The target is a bacterial HPr domain-containing protein.

Target sequence: MQQVFVKFDDVDQVRNFVNVVNTVEANFELGSGRRIVDPKSILGVFALDLARPQRLVCDSDDSSMLEKISPFLVREKVG

Starting Fv, with the heavy chain (HC) and light chain (LC) each numbered sequentially: VH: EVQLVQSGAEVKKPGESLKISCKGSGYTSTVYAMHWVRQAPGQRLEWMGSIIAIINETAYNQKFKDRFVFSLDTSVSTAYLQISSLKAEDTAVYYCARFDPDDTDYWGQGTTVTVSS VL: DIQMTQSPSSVSASVGDRVTITCSASQGIKRYLNWYQQKPGKAPKLLIYHASTLESGVPSRFSGSGSGTDFTLTISSLQPEDFATYYCQYDNNIILTFGGGTKLEIK

Modelled complex:
């Protein structure tokens, strides 16, 4: 179980992110609070507030996922 | 205050078409999904599909792919449901519902459509 | 695809009673289950999202539980204003699927 934060600057980055996530054999959740989506679906991702960093949770411990999504990664400060 | 106001009741004959409007007000975000849900008399709520506002793209329940068209005119904050070739089984109350990412769901008051000879 | 089965289809109860409504999904949906209340002639109102999280402004007598395939809505002490039909709804933010509804009549 891995948790990271991602952010998108434009629609093209969202499309690229969804394409990358679809290459990963794992289950994902993107978002928090009321709206949580499967980021393998582009329509679901666009239903989130993409002006803010979004929490990405992955049920795999495989580090190759982090490498694939590295262009989108953001690190939020603790506390 | 956030409101969704739908167009008034319609009485139609089989084979005709109609267009329901759903006008929104009182919100500042353009990030939302607009859903369409119908409810035939005495029946359950039935999801028809949605349109994602920021990219103006739709997802349809397979049952509603043929005769039902969703559209959005962001310049007047209005969503539309167009139904062609009306059938008696289309008799229902039609709701629009706006789902914002960090806010509650907002529902229109419903539009009653009656299709009969 | 995923089907939602609600039980019972109707229930009669007295003010002050504890009422429990169940909802079953045809396959696992994790916690992505909402509960709605609908009064005659009105649009549905969200009560609970993600199986157990109470929507703002909803009285604490409403509670939800469950995950996976089996979910419950509980009203701990029924009030006259709780007369309504209750729907469970699977919501994966792309597809919504409603249960058949449970009509709650207060005697």
């Amino acid at each position: 179980m891995q948790q990271v934060f991602v952010k998108f600057d434009d629609v093209d980055q969202v499309r690229n992110f969804v394409n990358v996530v679809n290459t990963v054999e794992a289950n994902f959740e993107l978002g928090s609070g009321r709206r949580i989506v499967d980021p393998k679906s582009i329509l679901g991702v666009f239903a989130l507030d993409l002006a803010r960093p979004q929490r990405l949770v992955c049920d795999s411990d495989d580090s190759s996922m982090l490498e694939k999504i590295s262009p989108f990664l953001v690190r939020e400060k603790v506390g | 205050e956030v409101q969704l106001v739908q167009s008034g009741a319609e009485v139609k004959k089989p084979g005709e078409s109609l267009k329901i409007s759903c006008k929104g007000s009182g919100y500042t975000s353009t990030v939302y999904a607009m859903h369409w849900v119908r409810q035939a008399p005495g029946q359950r709520l039935e999801w028809m599909g949605s349109i994602i506002a920021i990219i103006n793209e739709t997802a349809y329940n397979q049952k509603f792919k043929d005769r039902f068209v969703f559209s959005l005119d962001t310049s007047v904050s209005t969503a539309y449901l167009q139904i062609s070739s009306l059938k008696a089984e289309d008799t229902a109350v039609y709701y629009c519902a706006r789902f914002d990412p960090d806010d509650t769901d907002y529902w229109g008051q419903g539009t009653t459509v009656t299709v009969s000879s | 695809d995923i089907q939602m089965t609600q039980s019972p289809s109707s229930v009669s109860a007295s003010v002050g009673d504890r009422v429990t409504i169940t909802c079953s999904a045809s396959q696992g949906i994790k916690r992505y289950l909402n509960w709605y209340q609908q009064k005659p002639g009105k649009a549905p109102k969200l009560l609970i999202y993600h199986a157990s999280t109470l929507e703002s402004g909803v009285p604490s007598r409403f509670s939800g539980s469950g995950s996976g395939t089996d979910f419950t809505l509980t009203i701990s002490s029924l009030q006259p204003e709780d007369f309504a039909t209750y729907y469970c709804q699977y919501d994966n933010n792309i597809i919504l699927t409603f249960g058949g509804g449970t009509k709650l009549e207060i005697k």

The structures and binding outcomes below all came from computation, and none was measured.

The first mutant paired LC E55D in CDR-L2 with LC D91Y in CDR-L3. The old residues formed salt bridges with target R34 and R35, respectively. The predicted consequence for complex formation was a gain, and this became the reference. LC D55 kept its bridge, while LC Y91 packed against target R35. An aromatic ring can lie along an arginine, which may have made up for the lost charge. The pose also shifted, though, and neither swap could be credited alone.

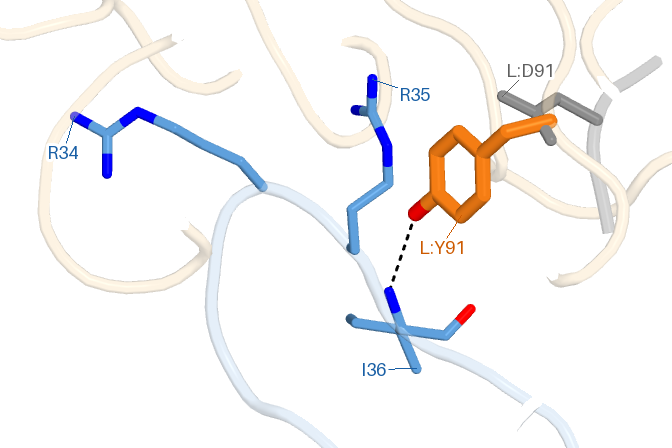
LC D91Y beside target R34, R35 and I36, with the old side chain gray, the new one orange and target residues blue. Only one of the repeated predictions is pictured each time, with dashes for its possible hydrogen bonds; the text goes by what most predictions agree on, which may be fewer bonds.

Next came HC A33N, I52V and D105W. HC I52 in CDR-H2 rested against target L43 and F46, while HC A33 only grazed target F46 and HC D105 grazed target R35. The predicted call was much reduced binding. The model could not place this mutant reliably, leaving no contacts to read. Trimming a hydrophobic side chain and removing an acid near an arginine were both plausible costs.

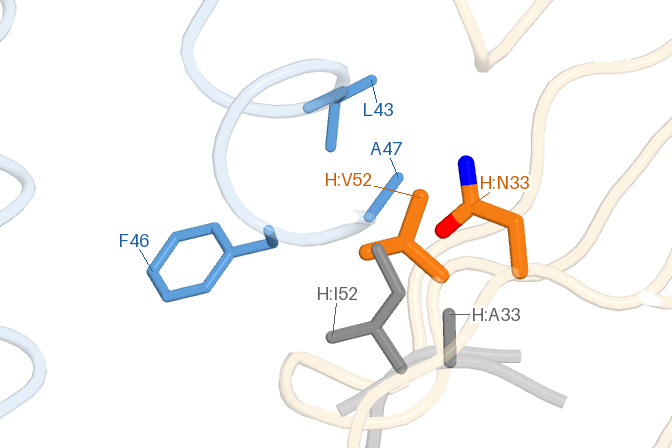
HC I52V and A33N near target L43, F46 and A47.

HC I52L, F99Q and T104Y went in together. HC I52 lay on target L43 and F46; in CDR-H3, HC F99 packed against target R35 and HC T104 brushed target R34. Modelled binding suffered badly. No trustworthy pose emerged, so any reason was a guess, but glutamine would have offered the arginine a poorer packing surface than phenylalanine.

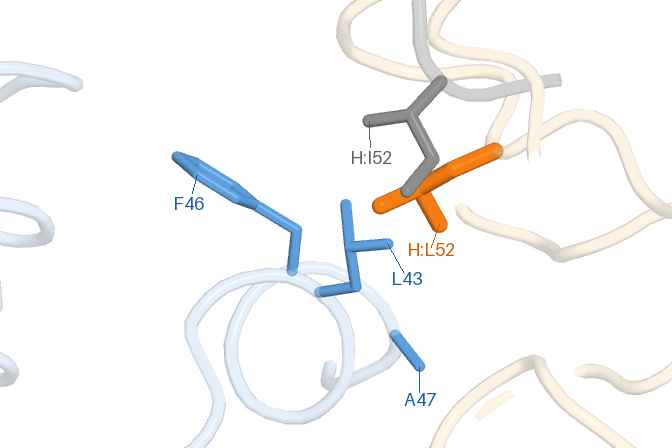
HC I52L near target L43, F46 and A47.

Another mutant combined HC Y32R, HC D102T and LC N34R. HC Y32 in CDR-H1 lightly touched target F46 and L48, HC D102 was salt-bridged to target R52, and LC N34 skimmed target R35. The set likely disfavored complex formation, and strongly. Its binding geometry stayed uncertain. Removing an acid and adding arginines probably suited this arginine-rich site poorly.

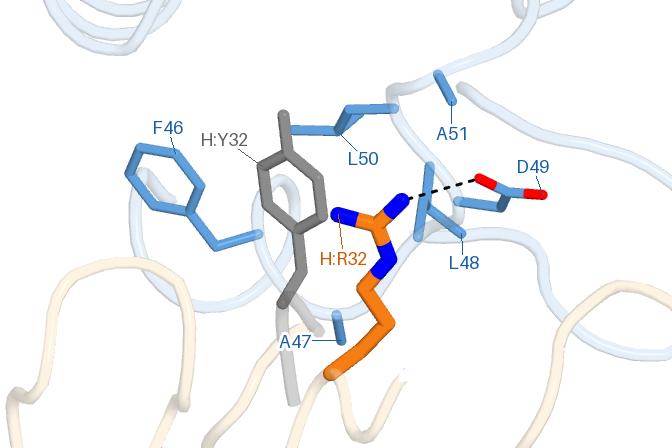
HC Y32R beside the target stretch from F46 to A51.

HC D103E was tried alone, at a CDR-H3 position with a backbone hydrogen bond to target R34. It came out as probably indistinguishable from the reference and was not kept. That bond survived, and HC P101 and D102 picked up backbone hydrogen bonds to the same arginine. A bond involving the backbone may care little about side-chain length, but the extra contacts brought no apparent benefit.

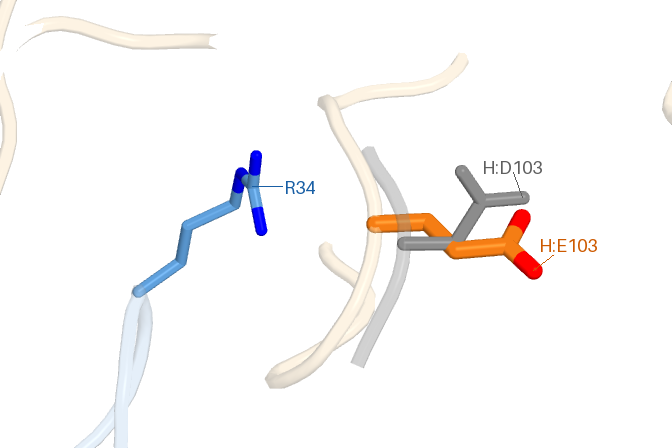
HC D103E next to target R34.

LC Y91W enlarged the ring lying against target R35. Next to the reference, this mutant was predicted to bind better, and it was carried forward. Tryptophan kept the packing, LC Y36 gained a hydrogen bond to target R35, and HC P101 replaced HC D103 in backbone bonding to target R34. This single swap earned the credit, perhaps because the broader indole gave the arginine more surface to settle on.

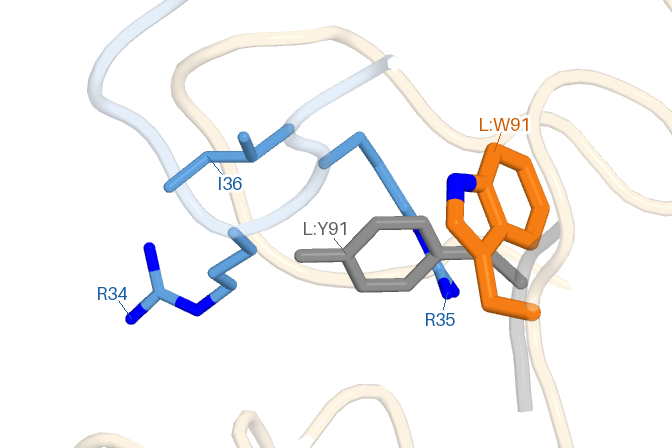
LC Y91W with target R34, R35 and I36.

HC I54M, I55V and T104W followed. Both CDR-H2 isoleucines packed on target F46, HC I55 also reached target V11, and HC T104 had only a glancing contact with target R34. The computed effect on complex formation was essentially nil, so the reference stayed. HC M54 and V55 still covered target F46, with the methionine extending to target L50, and HC W104 remained marginal. This patch seemed to accept different hydrophobic shapes.

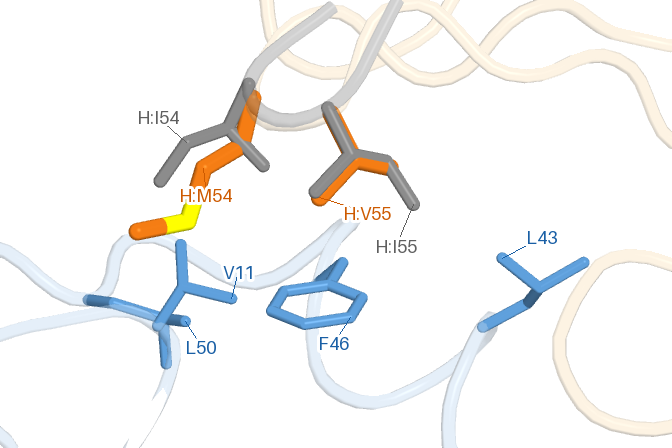
HC I54M and I55V among target V11, L43, F46 and L50.

HC Y32V and LC N93S each shortened a side chain. HC Y32 now lay along target A47, L48 and D49, hydrogen-bonding to the last. LC N93 in CDR-L3 packed on target V37, D38 and G44 and hydrogen-bonded to D38 and S41. The prediction was a steep drop in binding. HC V32 reached only target A47, and LC S93 only target V37 and G44. The hydrogen bonds disappeared at both sites, so either swap could have been responsible.

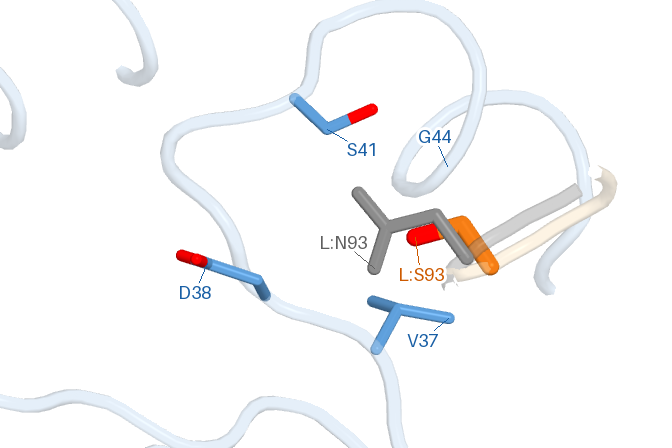
LC N93S with target V37, D38, S41 and G44.

The next set was LC D55E, W91D and I94V. LC D55 bridged to target R34, LC W91 packed on target R35, and LC I94 brushed target L43, G44 and A47. Predicted binding fell sharply. LC D91 formed a salt bridge with target R35 but lost the packing, LC E55 scarcely met target R34, and LC V94 leaned on target L43. A short acid may have been a poor trade for the ring, though the other swaps clouded that reading.

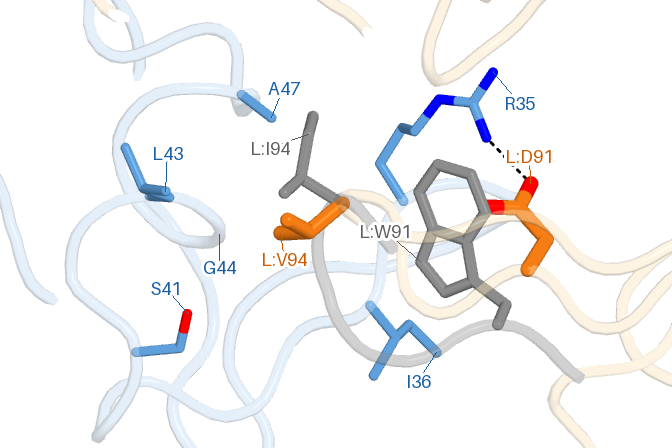
LC W91D and I94V with target R35, I36, S41, L43, G44 and A47.

HC I54K, HC F99E and LC W91D replaced hydrophobic residues with charged ones. HC I54 had packed on target F46, and both aromatics on target R35. This combination likely worked heavily against complex formation. No dependable model of the complex resulted. Charge complementarity with the arginine probably could not pay for so much lost packing, and lysine was an unlikely partner for target F46.

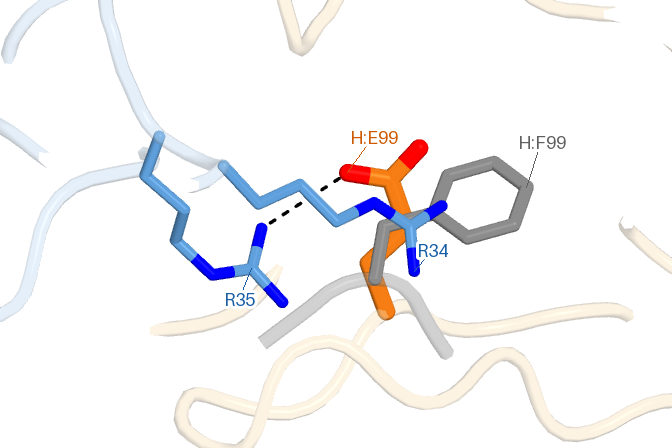
HC F99E near target R34 and R35.

Within CDR-H3, HC F99A, D102S and D105Y were combined. HC F99 packed on target R35, HC D105 was salt-bridged to it, and HC D102 bridged to target R52 while sitting near the like-charged D49. The mutant was flagged as probably far looser than the reference. HC A99 hardly reached target R35, while HC S102 made a backbone hydrogen bond to target R34 and HC Y105 packed against it. These apparently did not replace the lost bridges and ring.

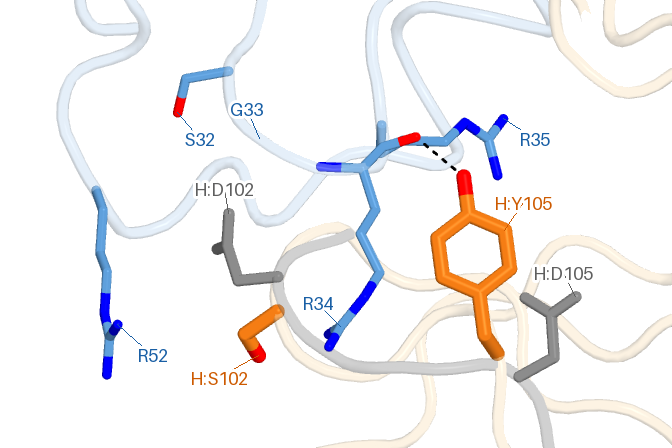
HC D102S and D105Y with target S32, G33, R34, R35 and R52.

HC D103E, LC D55E and LC W91E put glutamate at each position. HC D103 was by then only grazing target R34, LC D55 bridged to it, and LC W91 packed on target R35. Against the reference, predicted binding was better, and all three swaps were kept. LC E91 bridged to both target arginines and still packed on R35, whereas HC E103 stayed marginal and LC E55 had no steady contact. Glutamate's extra methylene plausibly let LC position 91 combine charge and packing as aspartate had not, although that swap was not isolated.

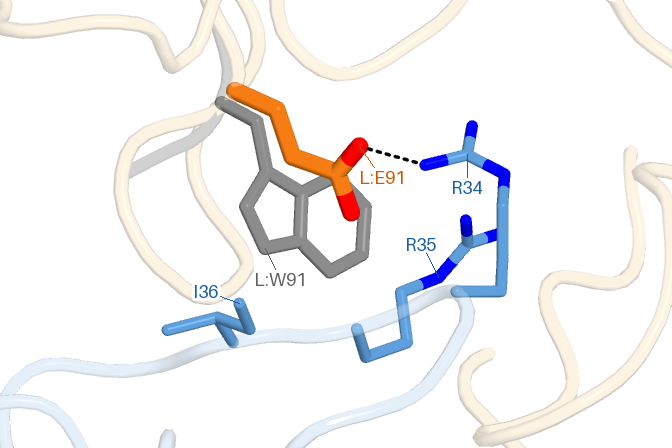
LC W91E facing target R34, R35 and I36.

Then came HC D100N, HC E103Q and LC Y49L. HC D100 had a backbone hydrogen bond to target R35, HC E103 brushed both arginines, and framework residue LC Y49 packed on target R34. The predicted result was a large loss. HC N100 lost its bond, HC Q103 made a backbone bond to target R34, and LC L49 still packed there. LC E91 also lost its bridge to target R34. Less negative charge or the missing ring may have unsettled the arginines.

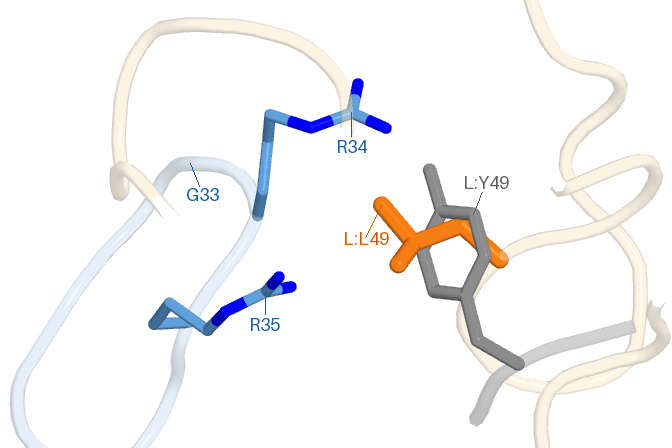
LC Y49L beside target G33, R34 and R35.

HC I55L, HC D100H and LC Y32W made up another mutant. HC I55 packed on target F46, HC D100 had its backbone bond to target R35, and LC Y32 in CDR-L1 packed on target E29 and I36, hydrogen-bonding to E29. Modelled binding was about unaffected, and the reference stood. The new residues kept those contacts except the hydrogen bond to target E29. This suggested that neither the tyrosine hydroxyl nor the charge at HC position 100 was essential.

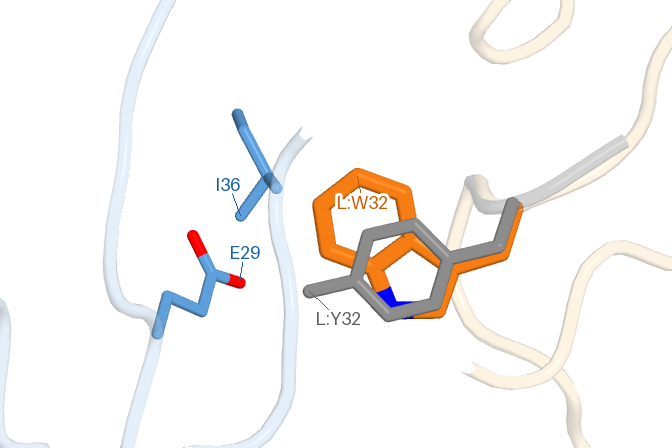
LC Y32W against target E29 and I36.

LC H50S was a lone swap in CDR-L2. The histidine packed on target R34 and I36 and hydrogen-bonded to the R34 backbone. The swap likely disfavored complex formation by a wide margin. Serine gave up all of that and merely brushed target G33. It was presumably too short to reach the loop, making this clear evidence for the histidine's importance in the model.

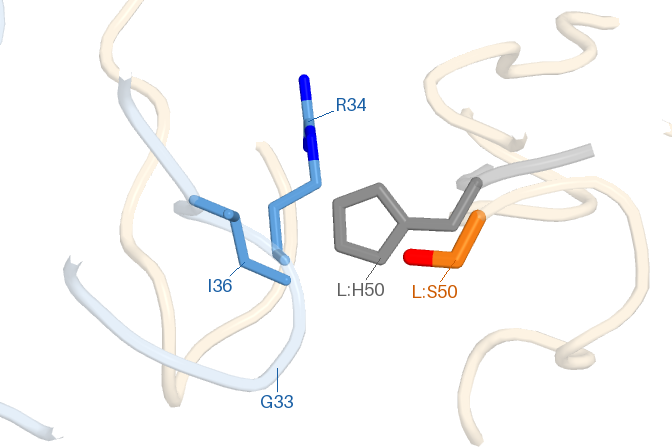
LC H50S near target G33, R34 and I36.

HC I54V was paired with LC Y49K. The isoleucine lay on target F46 and the tyrosine on target R34. The pair registered as probably much looser than the reference. HC V54 barely reached target F46, and LC K49 still packed on target R34 but placed a positive charge beside it. Repulsion and thinner hydrophobic coverage could each have contributed.

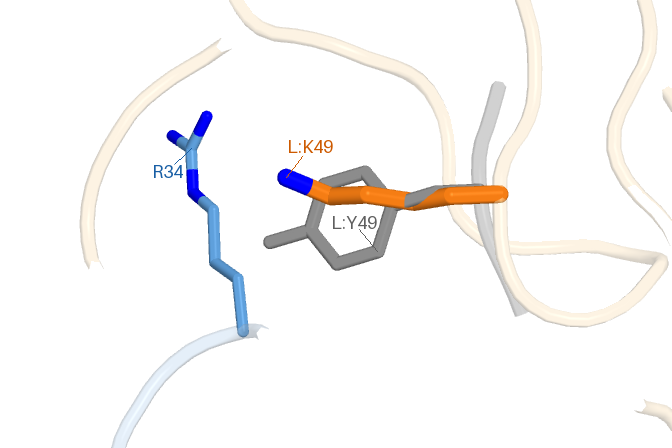
LC Y49K next to target R34.

LC Y32K replaced the tyrosine that packed on target E29 and I36 and hydrogen-bonded to E29. Compared with the reference, this mutant was expected to bind worse. Despite the nearby glutamate, lysine formed no salt bridge or other steady contact. Together with the tolerated tryptophan, this suggested that the position mainly needed a ring to pack with.

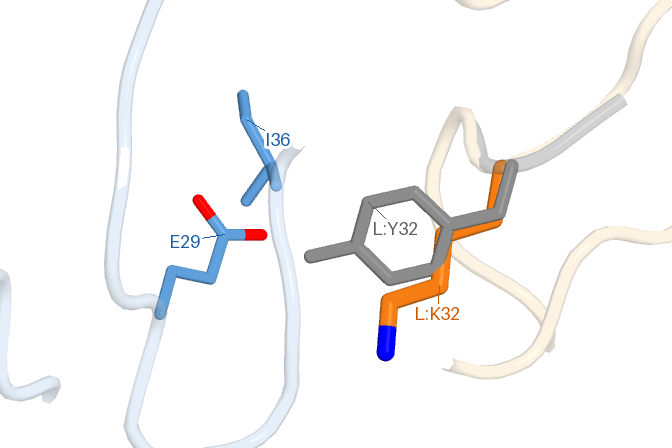
LC Y32K near target E29 and I36.

LC H50E and E91D were tested together. LC H50 packed on target R34 and I36 and bonded to the R34 backbone, while LC E91 bridged to target R34 and R35 and packed on R35. The computed outcome was a heavy loss for complex formation. LC E50 only skimmed the histidine's partners, and LC D91 kept just the bridge to target R35. Negative charge alone seemed insufficient without the right shape and reach.

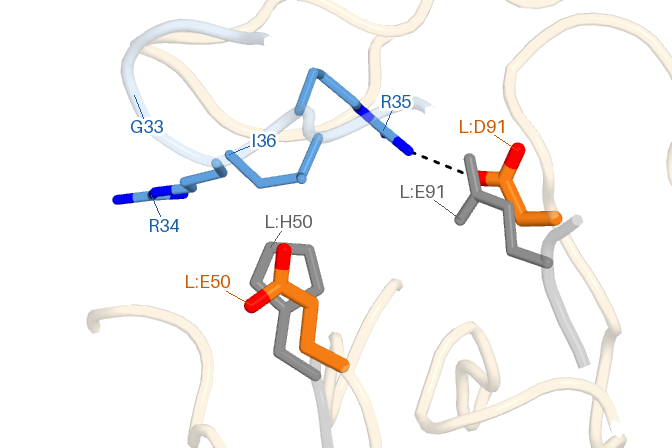
LC H50E and E91D with target G33, R34, R35 and I36.

The best design overall was the mutant combining HC D103E, LC D55E and LC W91E. Since LC position 55 had returned to glutamate, it differed from the start only by HC D103E and LC D91E. It was predicted to bind far better than the start, with a confidently modelled interface.

Final Fv: VH: EVQLVQSGAEVKKPGESLKISCKGSGYTSTVYAMHWVRQAPGQRLEWMGSIIAIINETAYNQKFKDRFVFSLDTSVSTAYLQISSLKAEDTAVYYCARFDPDETDYWGQGTTVTVSS VL: DIQMTQSPSSVSASVGDRVTITCSASQGIKRYLNWYQQKPGKAPKLLIYHASTLESGVPSRFSGSGSGTDFTLTISSLQPEDFATYYCQYENNIILTFGGGTKLEIK

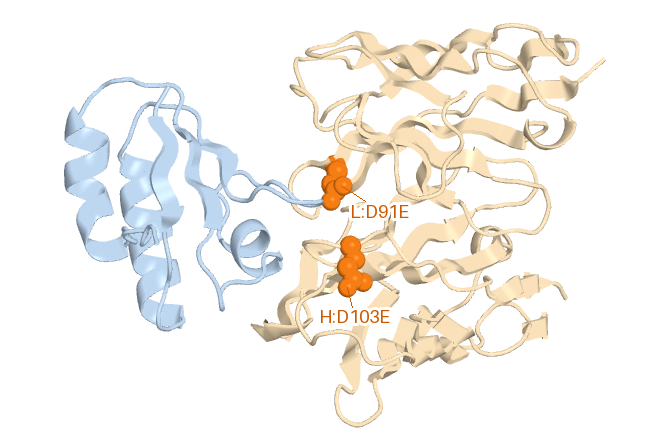
The final complex, with the target pale blue, the binder pale orange and side chains that differ from the start as orange spheres.

The predictions favored a binder that surrounds target R34 and R35 with both acids and rings. LC position 91 did best in designs where it could pack on R35, using tyrosine, tryptophan or, in the best design, a glutamate that also bridged to both arginines. LC H50 had the clearest individual support. LC Y49, HC F99 and HC D105 completed that surface, and HC D102 paired with target R52, though these were only changed alongside other residues.

Elsewhere, the models favored an aromatic at LC position 32 for target E29 and I36, and hydrophobic side chains at HC positions 52, 54 and 55 for target F46. LC N93, hydrogen-bonded to target D38 and S41, also looked worth keeping. They argued against positive charge beside the arginines, side chains too short to reach their partners, and trading a well-packed ring for a charge that cannot pack.